The target was an archaeal transcriptional regulator of the MecI family: MVKLDRINLSNEGLTKFFSPIEAQIMEVLWTTEESTTPEISEKTGIPLSSVAGTLDRLVKAGFAKRTMDKSGNRVRYLYSASESMDKTANTITKKVLDSLVDTFGKLAVENFHTYKNNK

The starting binder was an antibody Fv: VH: EVQLVQSGAEVKKPGESLKISCKGSGYTFTSYTIGWVRQMPGKGLEWMGDINTNKLTTYYSEKFKVQVTISADKSISTAYLQWSSLKASDTAMYYCARLEYSTGYYYDYWGQGTLVTVSS VL: DIVMTQTPLSLSVTPGQPASISCRSSQSLVLDGDFLVLHWYLQKPGQSPQLLIYEADERYEGVPDRFSGSGSGTDFTLKISRVEAEDVGVYYCMQTLQFPFTFGQGTKVEIK

This is the structural model for those sequences.
């Protein structure tokens, strides 16, 4: 289940919905099948512990998932995006529209139809 | 309402085979590892092994690796612990538990336990 | 193997008084520079183990706030600020950093 805590419309791109570090990590997860914390740290240039903490938050928020794997006798996490970028965009779109409908009722729905017709 | 429901208590003789089960419900079975933990009478907890329920890969404690087989059947959301030839020293309580690794590698839900008694 | 050593192995506590249980690991339990993969379980008489604390200091859902965990690297502590009758049982620490996963010996907590 995906959780969106806050939306900042004044930010650009993915940072409307994610912190800058979260956005970088999500872009890696959407372009790979599975990645370890060190692999993500290498690709993004973000320190290992910051990547680990951010991945934990993304998993708790429902944007990422992880599985146990083994390297020698030690466990490691393999991370992947919970859904494709396209499906994640659909999920975010639905949550925003539902929020607008909850706030403004039928007017929000009517405004969306007007918006669609003028595009 | 995550639940792990184990098969009932067993009374066996040395040399007999046994397969006990752990059925998961209320969650996506293949998204979590199932572990098996032994508790001998009056003793502490011992990790026996884990099975990744999606890939079906198993990880055994070396102590138990040749004594038991851990397996799973995804289609019925069930994990198994199996002996080909029981010994009296296998008398113990056996728990299955779900490994939570979406937030940090811990067993969050446990089965009720299966008491296995092996005596002549 | 990572050896987990609990002290004390037995503890008799007057109701309402604090209790403290120590767990020491034979090597550091830090994963990826951030996570402490050390967890605390309670097994009440006749019951399955239940999770109390995960990742050294995170209280599991539904666990009373009189339970707290702390620690670093190799030294970990579970505290019960005011022991109640329902807290009776055996407490185990557990590491899940590397195979084989290992438990401490257990600490039996009783009410005086």
């Amino acid at each position: 289940m995906v959780k969106l805590d806050r939306i900042n419309l004044s930010n650009e791109g993915l940072t409307k919905f994610f912190s800058p570090i979260e956005a970088q990590i999500m872009e890696v997860l959407w372009t790979t099948e599975e990645s370890t914390t060190p692999e993500i740290s290498e690709k993004t240039g973000i320190p290992l512990s910051s990547v680990a903490g951010t991945l934990d938050r993304l998993v708790k928020a429902g944007f990422a998932k992880r599985t146990m794997d083994k390297s020698g006798n030690r466990v490691r996490y393999l991370y992947s995006a919970s859904e494709s970028m396209d499906k994640t965009a659909n999920t975010i779109t639905k949550k925003v529209l539902d929020s607008l409908v909850d706030t403004f009722g039928k007017l929000a729905v009517e405004n969306f139809h007007t918006y669609k017709n003028n595009k | 309402e995550v639940q792990l429901v184990q098969s009932g208590a067993e009374v066996k003789k040395p040399g007999e085979s046994l397969k006990i089960s752990c059925k998961g419900s209320g969650y996506t079975f293949t998204s979590y590892t199932i572990g098996w933990v032994r508790q001998m009478p009056g003793k502490g907890l011992e990790w026996m092994g884990d099975i990744n329920t999606n890939k079906l890969t198993t990880y055994y404690s070396e102590k138990f690796k040749v004594q038991v087989t851990i397996s799973a059947d995804k289609s019925i959301s069930t994990a198994y612990l199996q002996w080909s030839s029981l010994k009296a020293s296998d008398t113990a309580m056996y728990y299955c538990a779900r490994l939570e690794y979406s937030t940090g590698y811990y067993y969050d839900y446990w089965g009720q336990g299966t008491l296995v008694t092996v005596s002549s | 193997d990572i050896v987990m050593t609990q002290t004390p192995l037995s503890l008799s506590v007057t109701p309402g008084q604090p209790a403290s249980i120590s767990c020491r690991s034979s090597q550091s339990l830090v994963l990826d520079g951030d996570f402490l993969v050390l967890h605390w379980y309670l097994q009440k008489p006749g019951q399955s183990p239940q999770l109390l604390i995960y990742e050294a200091d995170e209280r599991y859902e539904g666990v009373p706030d009189r339970f707290s965990g702390s620690g670093s690297g190799t030294d970990f502590t579970l505290k019960i600020s005011r022991v109640e009758a329902e807290d009776v049982g055996v407490y185990y620490c557990m590491q899940t950093l590397q195979f084989p996963f290992t438990f401490g010996q257990g600490t039996k907590v009783e009410i005086k």

The site spanned a helical patch of the target, including Thr37, Ser49, Ala52 and Asp56, and strands carrying Arg66, Met68, Lys70, Arg74, Val75 and Tyr77. Light CDR1 mainly faced the helices, while light CDR3 and the heavy loops met the strands. Residues are numbered sequentially along each chain, not by an antibody scheme, and those marked heavy or light belong to the binder. All structures and binding effects here were computed, and would need experiments to confirm them.

## Step 1: heavy Thr103 to Arg

Heavy Thr103, in CDR3, touched target Lys60 and hydrogen-bonded through its backbone to target Arg66. Predicted affinity after the mutation to Arg stood below that of the starting design, which remained the template, the best design so far. The variant could not be placed reliably, but a positive charge beside two basic residues was probably unfavorable.

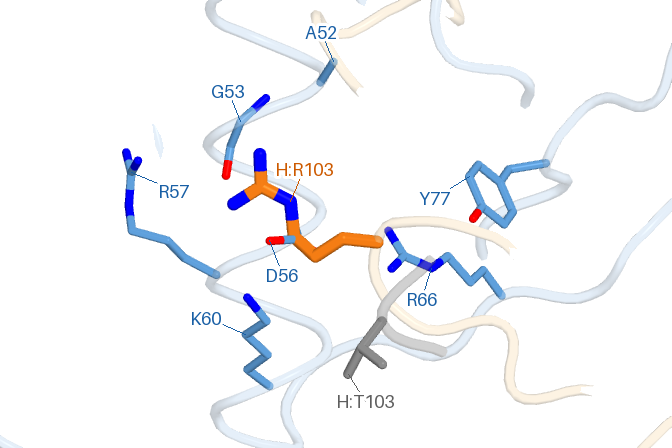
Heavy Thr103 (gray) to Arg (orange), overlaid on the template's pose, with target residues including Lys60 and Arg66 in blue. Throughout, dashed lines are the polar contacts of just the one model drawn; some don't hold up in repeat predictions, and the text doesn't count them.

## Step 2: light Phe35 to Arg

Light Phe35, in CDR1, rested against target Ala52 and Asp56. Predicted affinity for the Arg variant went down. Its contacts were uncertain, though any attraction to Asp56 apparently failed to replace the ring's fit against the helix.

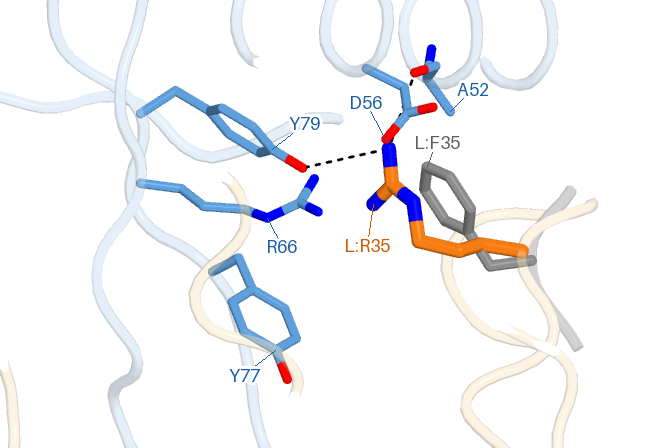
Light Phe35 to Arg, with target Ala52, Asp56 and Tyr77.

## Step 3: heavy Tyr101 to Arg, light Gly33 to Ala

Heavy Tyr101, in CDR3, lay against target Arg66 and Thr67, its backbone hydrogen-bonded to the former. Light Gly33, in CDR1, grazed target Leu48 and Ser49. With both mutations, engagement was predicted to be impaired. No dependable structure emerged. Repulsion from target Arg66 was plausible, but neither mutation was tested alone.

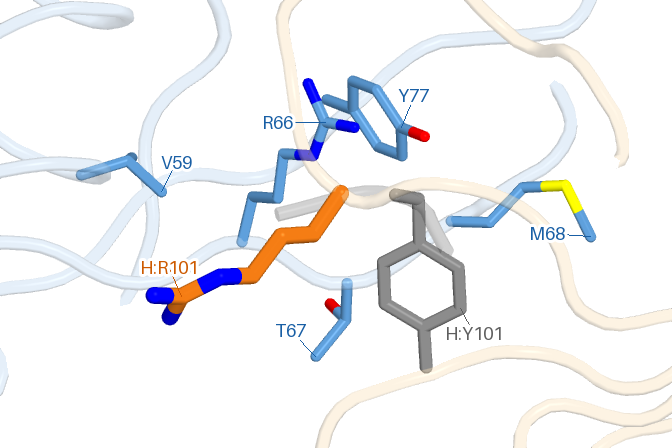
Heavy Tyr101 to Arg, with target Arg66, Thr67 and Met68.

## Step 4: light Phe101 to His

Light Phe101, in CDR3, contacted target Val75. The mutation to His was expected to strengthen the complex, and this variant became the template.

The histidine made no steady target contact. Light Asp34 gained contact with target Ala52, while heavy Leu99 and light Phe99 lost target Met68, and heavy Tyr105 stopped resting on target Tyr77. These shifts did not explain the gain.

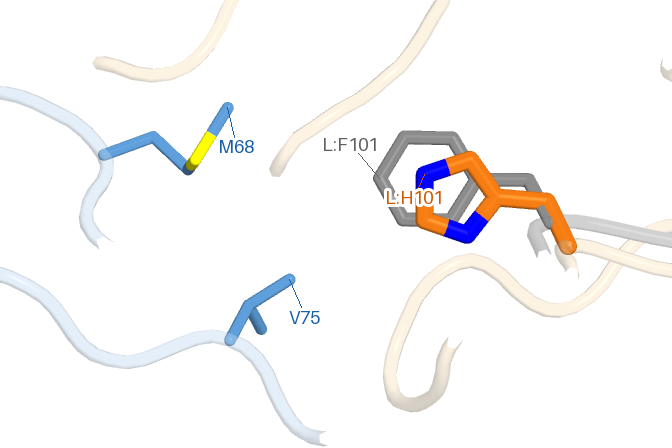
Light Phe101 to His, with target Met68 and Val75.

## Step 5: heavy Thr103 to Trp

In the new template, heavy Thr103 still bonded through its backbone to target Arg66. Trp was predicted to leave the binder about as able to bind, and was not kept.

The ring met target Val59 and Lys60, and the backbone bond disappeared. Heavy Leu99 regained target Met68, and heavy Tyr105 regained target Tyr77 and a hydrogen bond to the target's Arg76 backbone. Tolerance of so large a residue suggested that Arg had suffered from its charge more than its size.

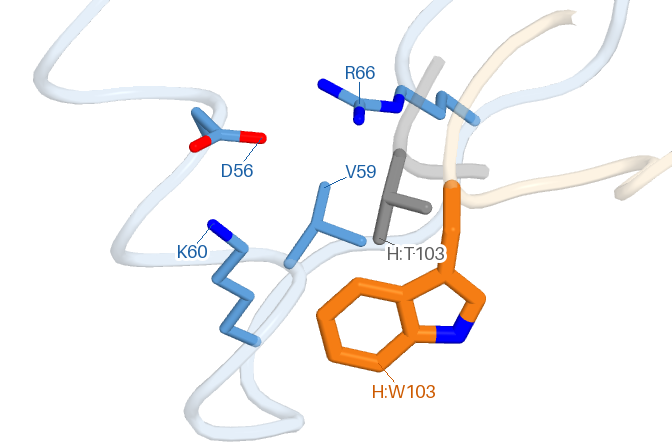
Heavy Thr103 to Trp, with target Val59, Lys60 and Arg66.

## Step 6: light Asp32 to Leu

Light Asp32, in CDR1, touched and hydrogen-bonded to target Thr37. The modelled complex with Leu bound far less tightly than the template. Its geometry was unresolved, but a hydrocarbon side chain cannot accept a hydrogen bond, which likely mattered.

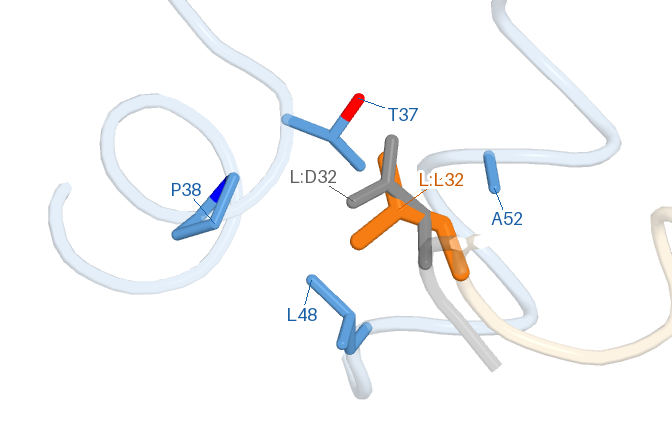
Light Asp32 to Leu, overlaid on the template's pose, with target Thr37 and Pro38.

## Step 7: heavy Thr33 to Ile

Heavy Thr33, in CDR1, only brushed target Met68. Computed affinity after the mutation to Ile stood roughly level with that of the template, which was retained. Ile found no lasting contact, so this position seemed peripheral.

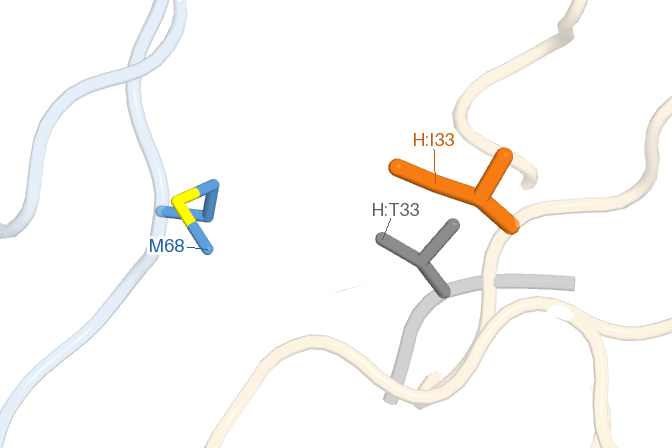
Heavy Thr33 to Ile, with target Met68.

## Step 8: light Leu31 to Tyr

Light Leu31, in CDR1, sat against target Tyr77. Predicted affinity for the Tyr variant fell sharply. No trustworthy pose was obtained, but the larger ring may have crowded a space that suited leucine.

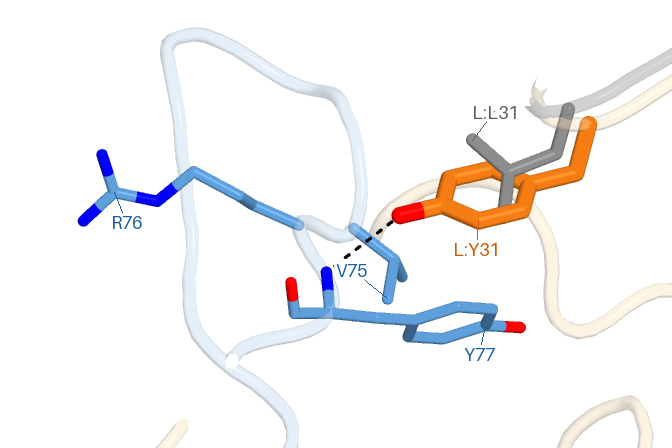
Light Leu31 to Tyr, with target Val75, Arg76 and Tyr77.

## Step 9: light Phe35 to Met

In this template, light Phe35 touched target Ala52, Asp56 and Tyr77. With Met there, engagement was expected to suffer, and the new contacts could not be assigned. Since both Met and Arg fell short, a flat, rigid ring probably fitted better than a flexible chain.

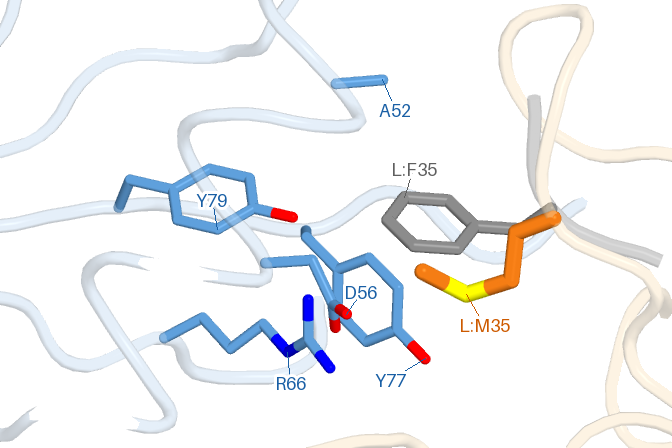
Light Phe35 to Met, with target Ala52, Asp56 and Tyr77.

## Step 10: light Leu31 to Asn

Light Leu31, the partner of target Tyr77, was next changed to Asn. This was expected to weaken the complex greatly. The binding arrangement was uncertain. Asn is near leucine in size but polar, so together with Tyr it suggested a need for both modest size and nonpolar character.

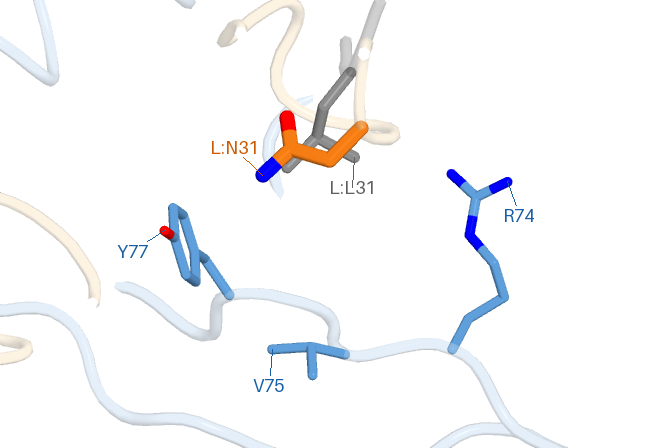
Light Leu31 to Asn, with target Arg74, Val75 and Tyr77.

## Step 11: light Leu97 to Val

Light Leu97, in CDR3, leaned on target Arg74 and shared a backbone-to-backbone hydrogen bond with target Val75. The Val variant was predicted to be about as able to bind, and was not carried forward. Both interactions survived, and the backbone of light Val30 gained a hydrogen bond to target Arg74. Reliance on backbone pairing may explain why a shorter side chain sufficed.

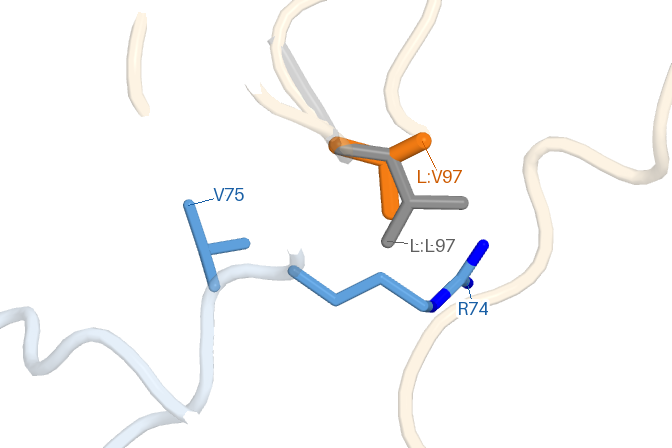
Light Leu97 to Val, with target Arg74 and Val75.

## Step 12: heavy Tyr59 to Arg

Heavy Tyr59, in CDR2, lay along target Lys70. The modelled complex with Arg bound less tightly than the template and had no reliable pose. An aromatic ring can rest favorably against lysine, whereas Arg probably repelled it.

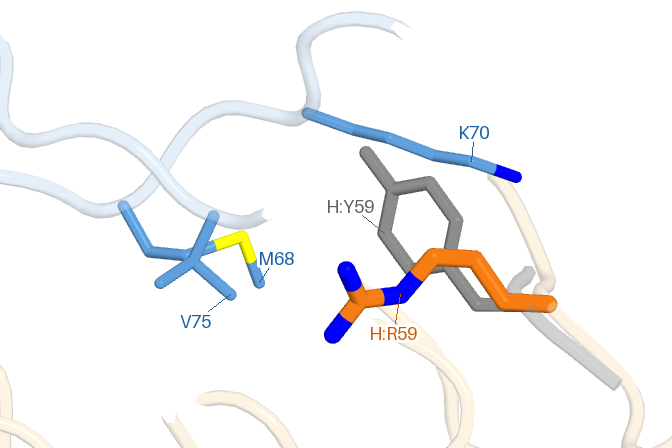
Heavy Tyr59 to Arg, overlaid on the template's pose, with target Met68, Lys70 and Val75.

## Step 13: light Asp32 to His

Light Asp32, hydrogen-bonded to target Thr37, was this time replaced with His. Predicted affinity stood far below that of the template. The contacts were undetermined. His can form hydrogen bonds yet fared poorly, like Leu, which pointed to a preference for aspartate's compact shape or negative charge.

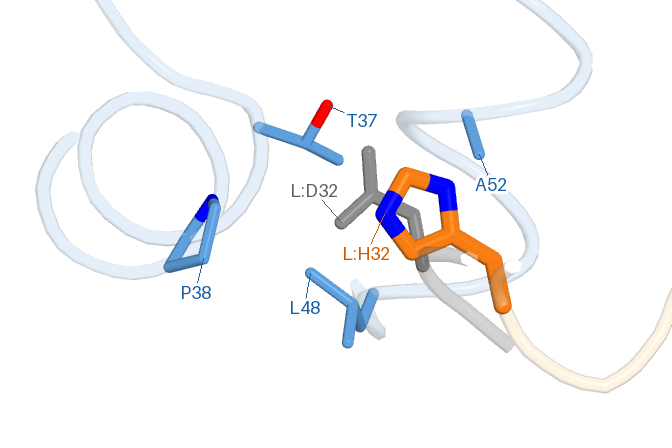
Light Asp32 to His, with target Thr37 and Pro38.

## Step 14: light Asp34 to Ile

Light Asp34, in CDR1, contacted target Ser49 and Ala52. Predicted affinity for the Ile variant rose greatly, and it became the template.

Ile touched the same residues, while light Phe35 lost contact with target Ala52. Those small, uncharged target residues offered no countercharge to aspartate, so Ile probably covered them without the cost of stripping water from a carboxylate.

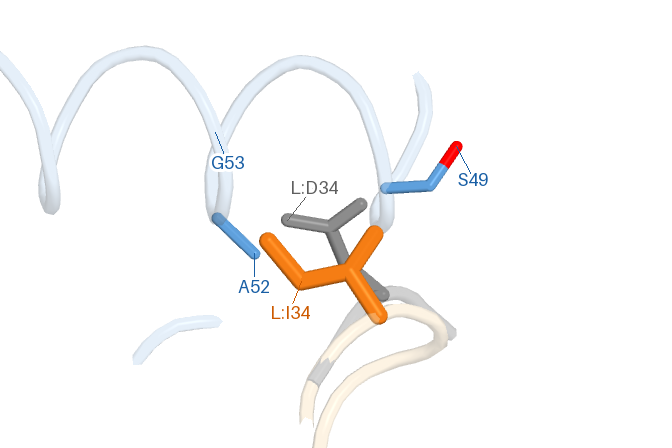
Light Asp34 to Ile, with target Ser49, Ala52 and Gly53.

## Step 15: heavy Tyr59 to Trp, heavy Tyr105 to Ile

Heavy Tyr59 rested on target Lys70, and heavy Tyr105, in CDR3, on target Met68 and Val75. The modelled complex with both mutations bound more tightly than the template, and both were kept.

Trp stayed on Lys70, while Ile held Met68 and Val75 and added target Tyr77. Light Phe35 regained target Ala52. A broader ring against lysine or a closer nonpolar fit on the strands could have helped, but their effects were not separated.

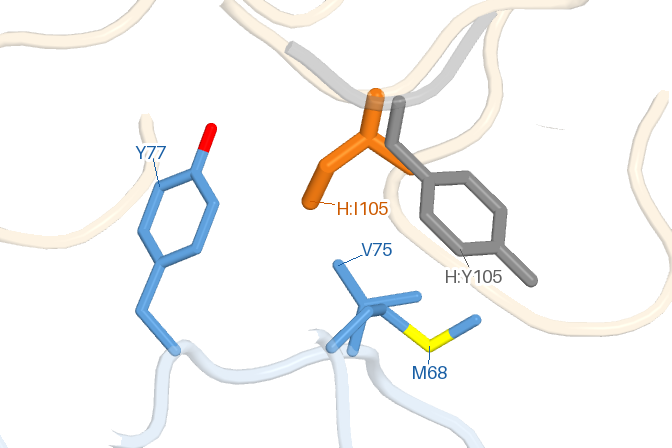
Heavy Tyr105 to Ile, with target Met68, Val75 and Tyr77.

## Final design

The best design combined light Phe101 to His, light Asp34 to Ile, heavy Tyr59 to Trp and heavy Tyr105 to Ile. Its interface was modelled with confidence, and its predicted binding was far better than at the start.

Final sequence: VH: EVQLVQSGAEVKKPGESLKISCKGSGYTFTSYTIGWVRQMPGKGLEWMGDINTNKLTTWYSEKFKVQVTISADKSISTAYLQWSSLKASDTAMYYCARLEYSTGIYYDYWGQGTLVTVSS VL: DIVMTQTPLSLSVTPGQPASISCRSSQSLVLDGIFLVLHWYLQKPGQSPQLLIYEADERYEGVPDRFSGSGSGTDFTLKISRVEAEDVGVYYCMQTLQFPHTFGQGTKVEIK

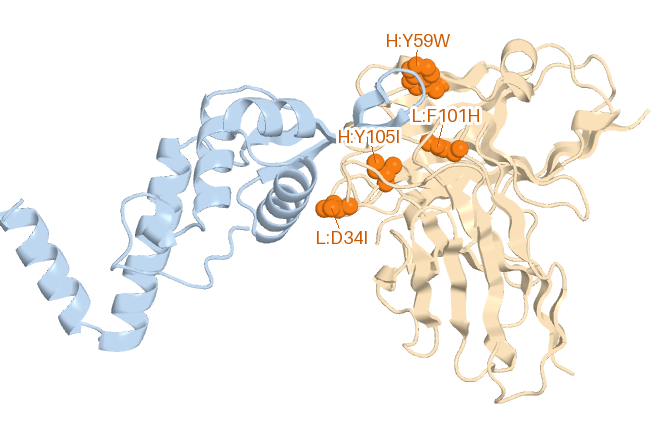
The final complex, with the target pale blue, the binder pale orange and the mutated side chains as orange spheres.

## What the predictions favored

In light CDR1, the predictions favored Asp32 bonded to target Thr37, a compact nonpolar Leu31 on target Tyr77, hydrophobic Ile34 over target Ser49 and Ala52, and aromatic Phe35 bridging helix and strand. Along the strands, light residues 97 and 99 paired with the target's backbone, and heavy Trp59 and Ile105 were favored as a pair, against target Lys70 and the Met68, Val75 and Tyr77 patch respectively. His was preferred to Phe at light 101, for unclear reasons.

Heavy 33 tolerated Ile, heavy 103 Trp and light 97 Val. The predictions argued most strongly against the replacements tried at light Leu31 and Asp32, and also against removing the light Phe35 ring or placing Arg beside the target's basic residues.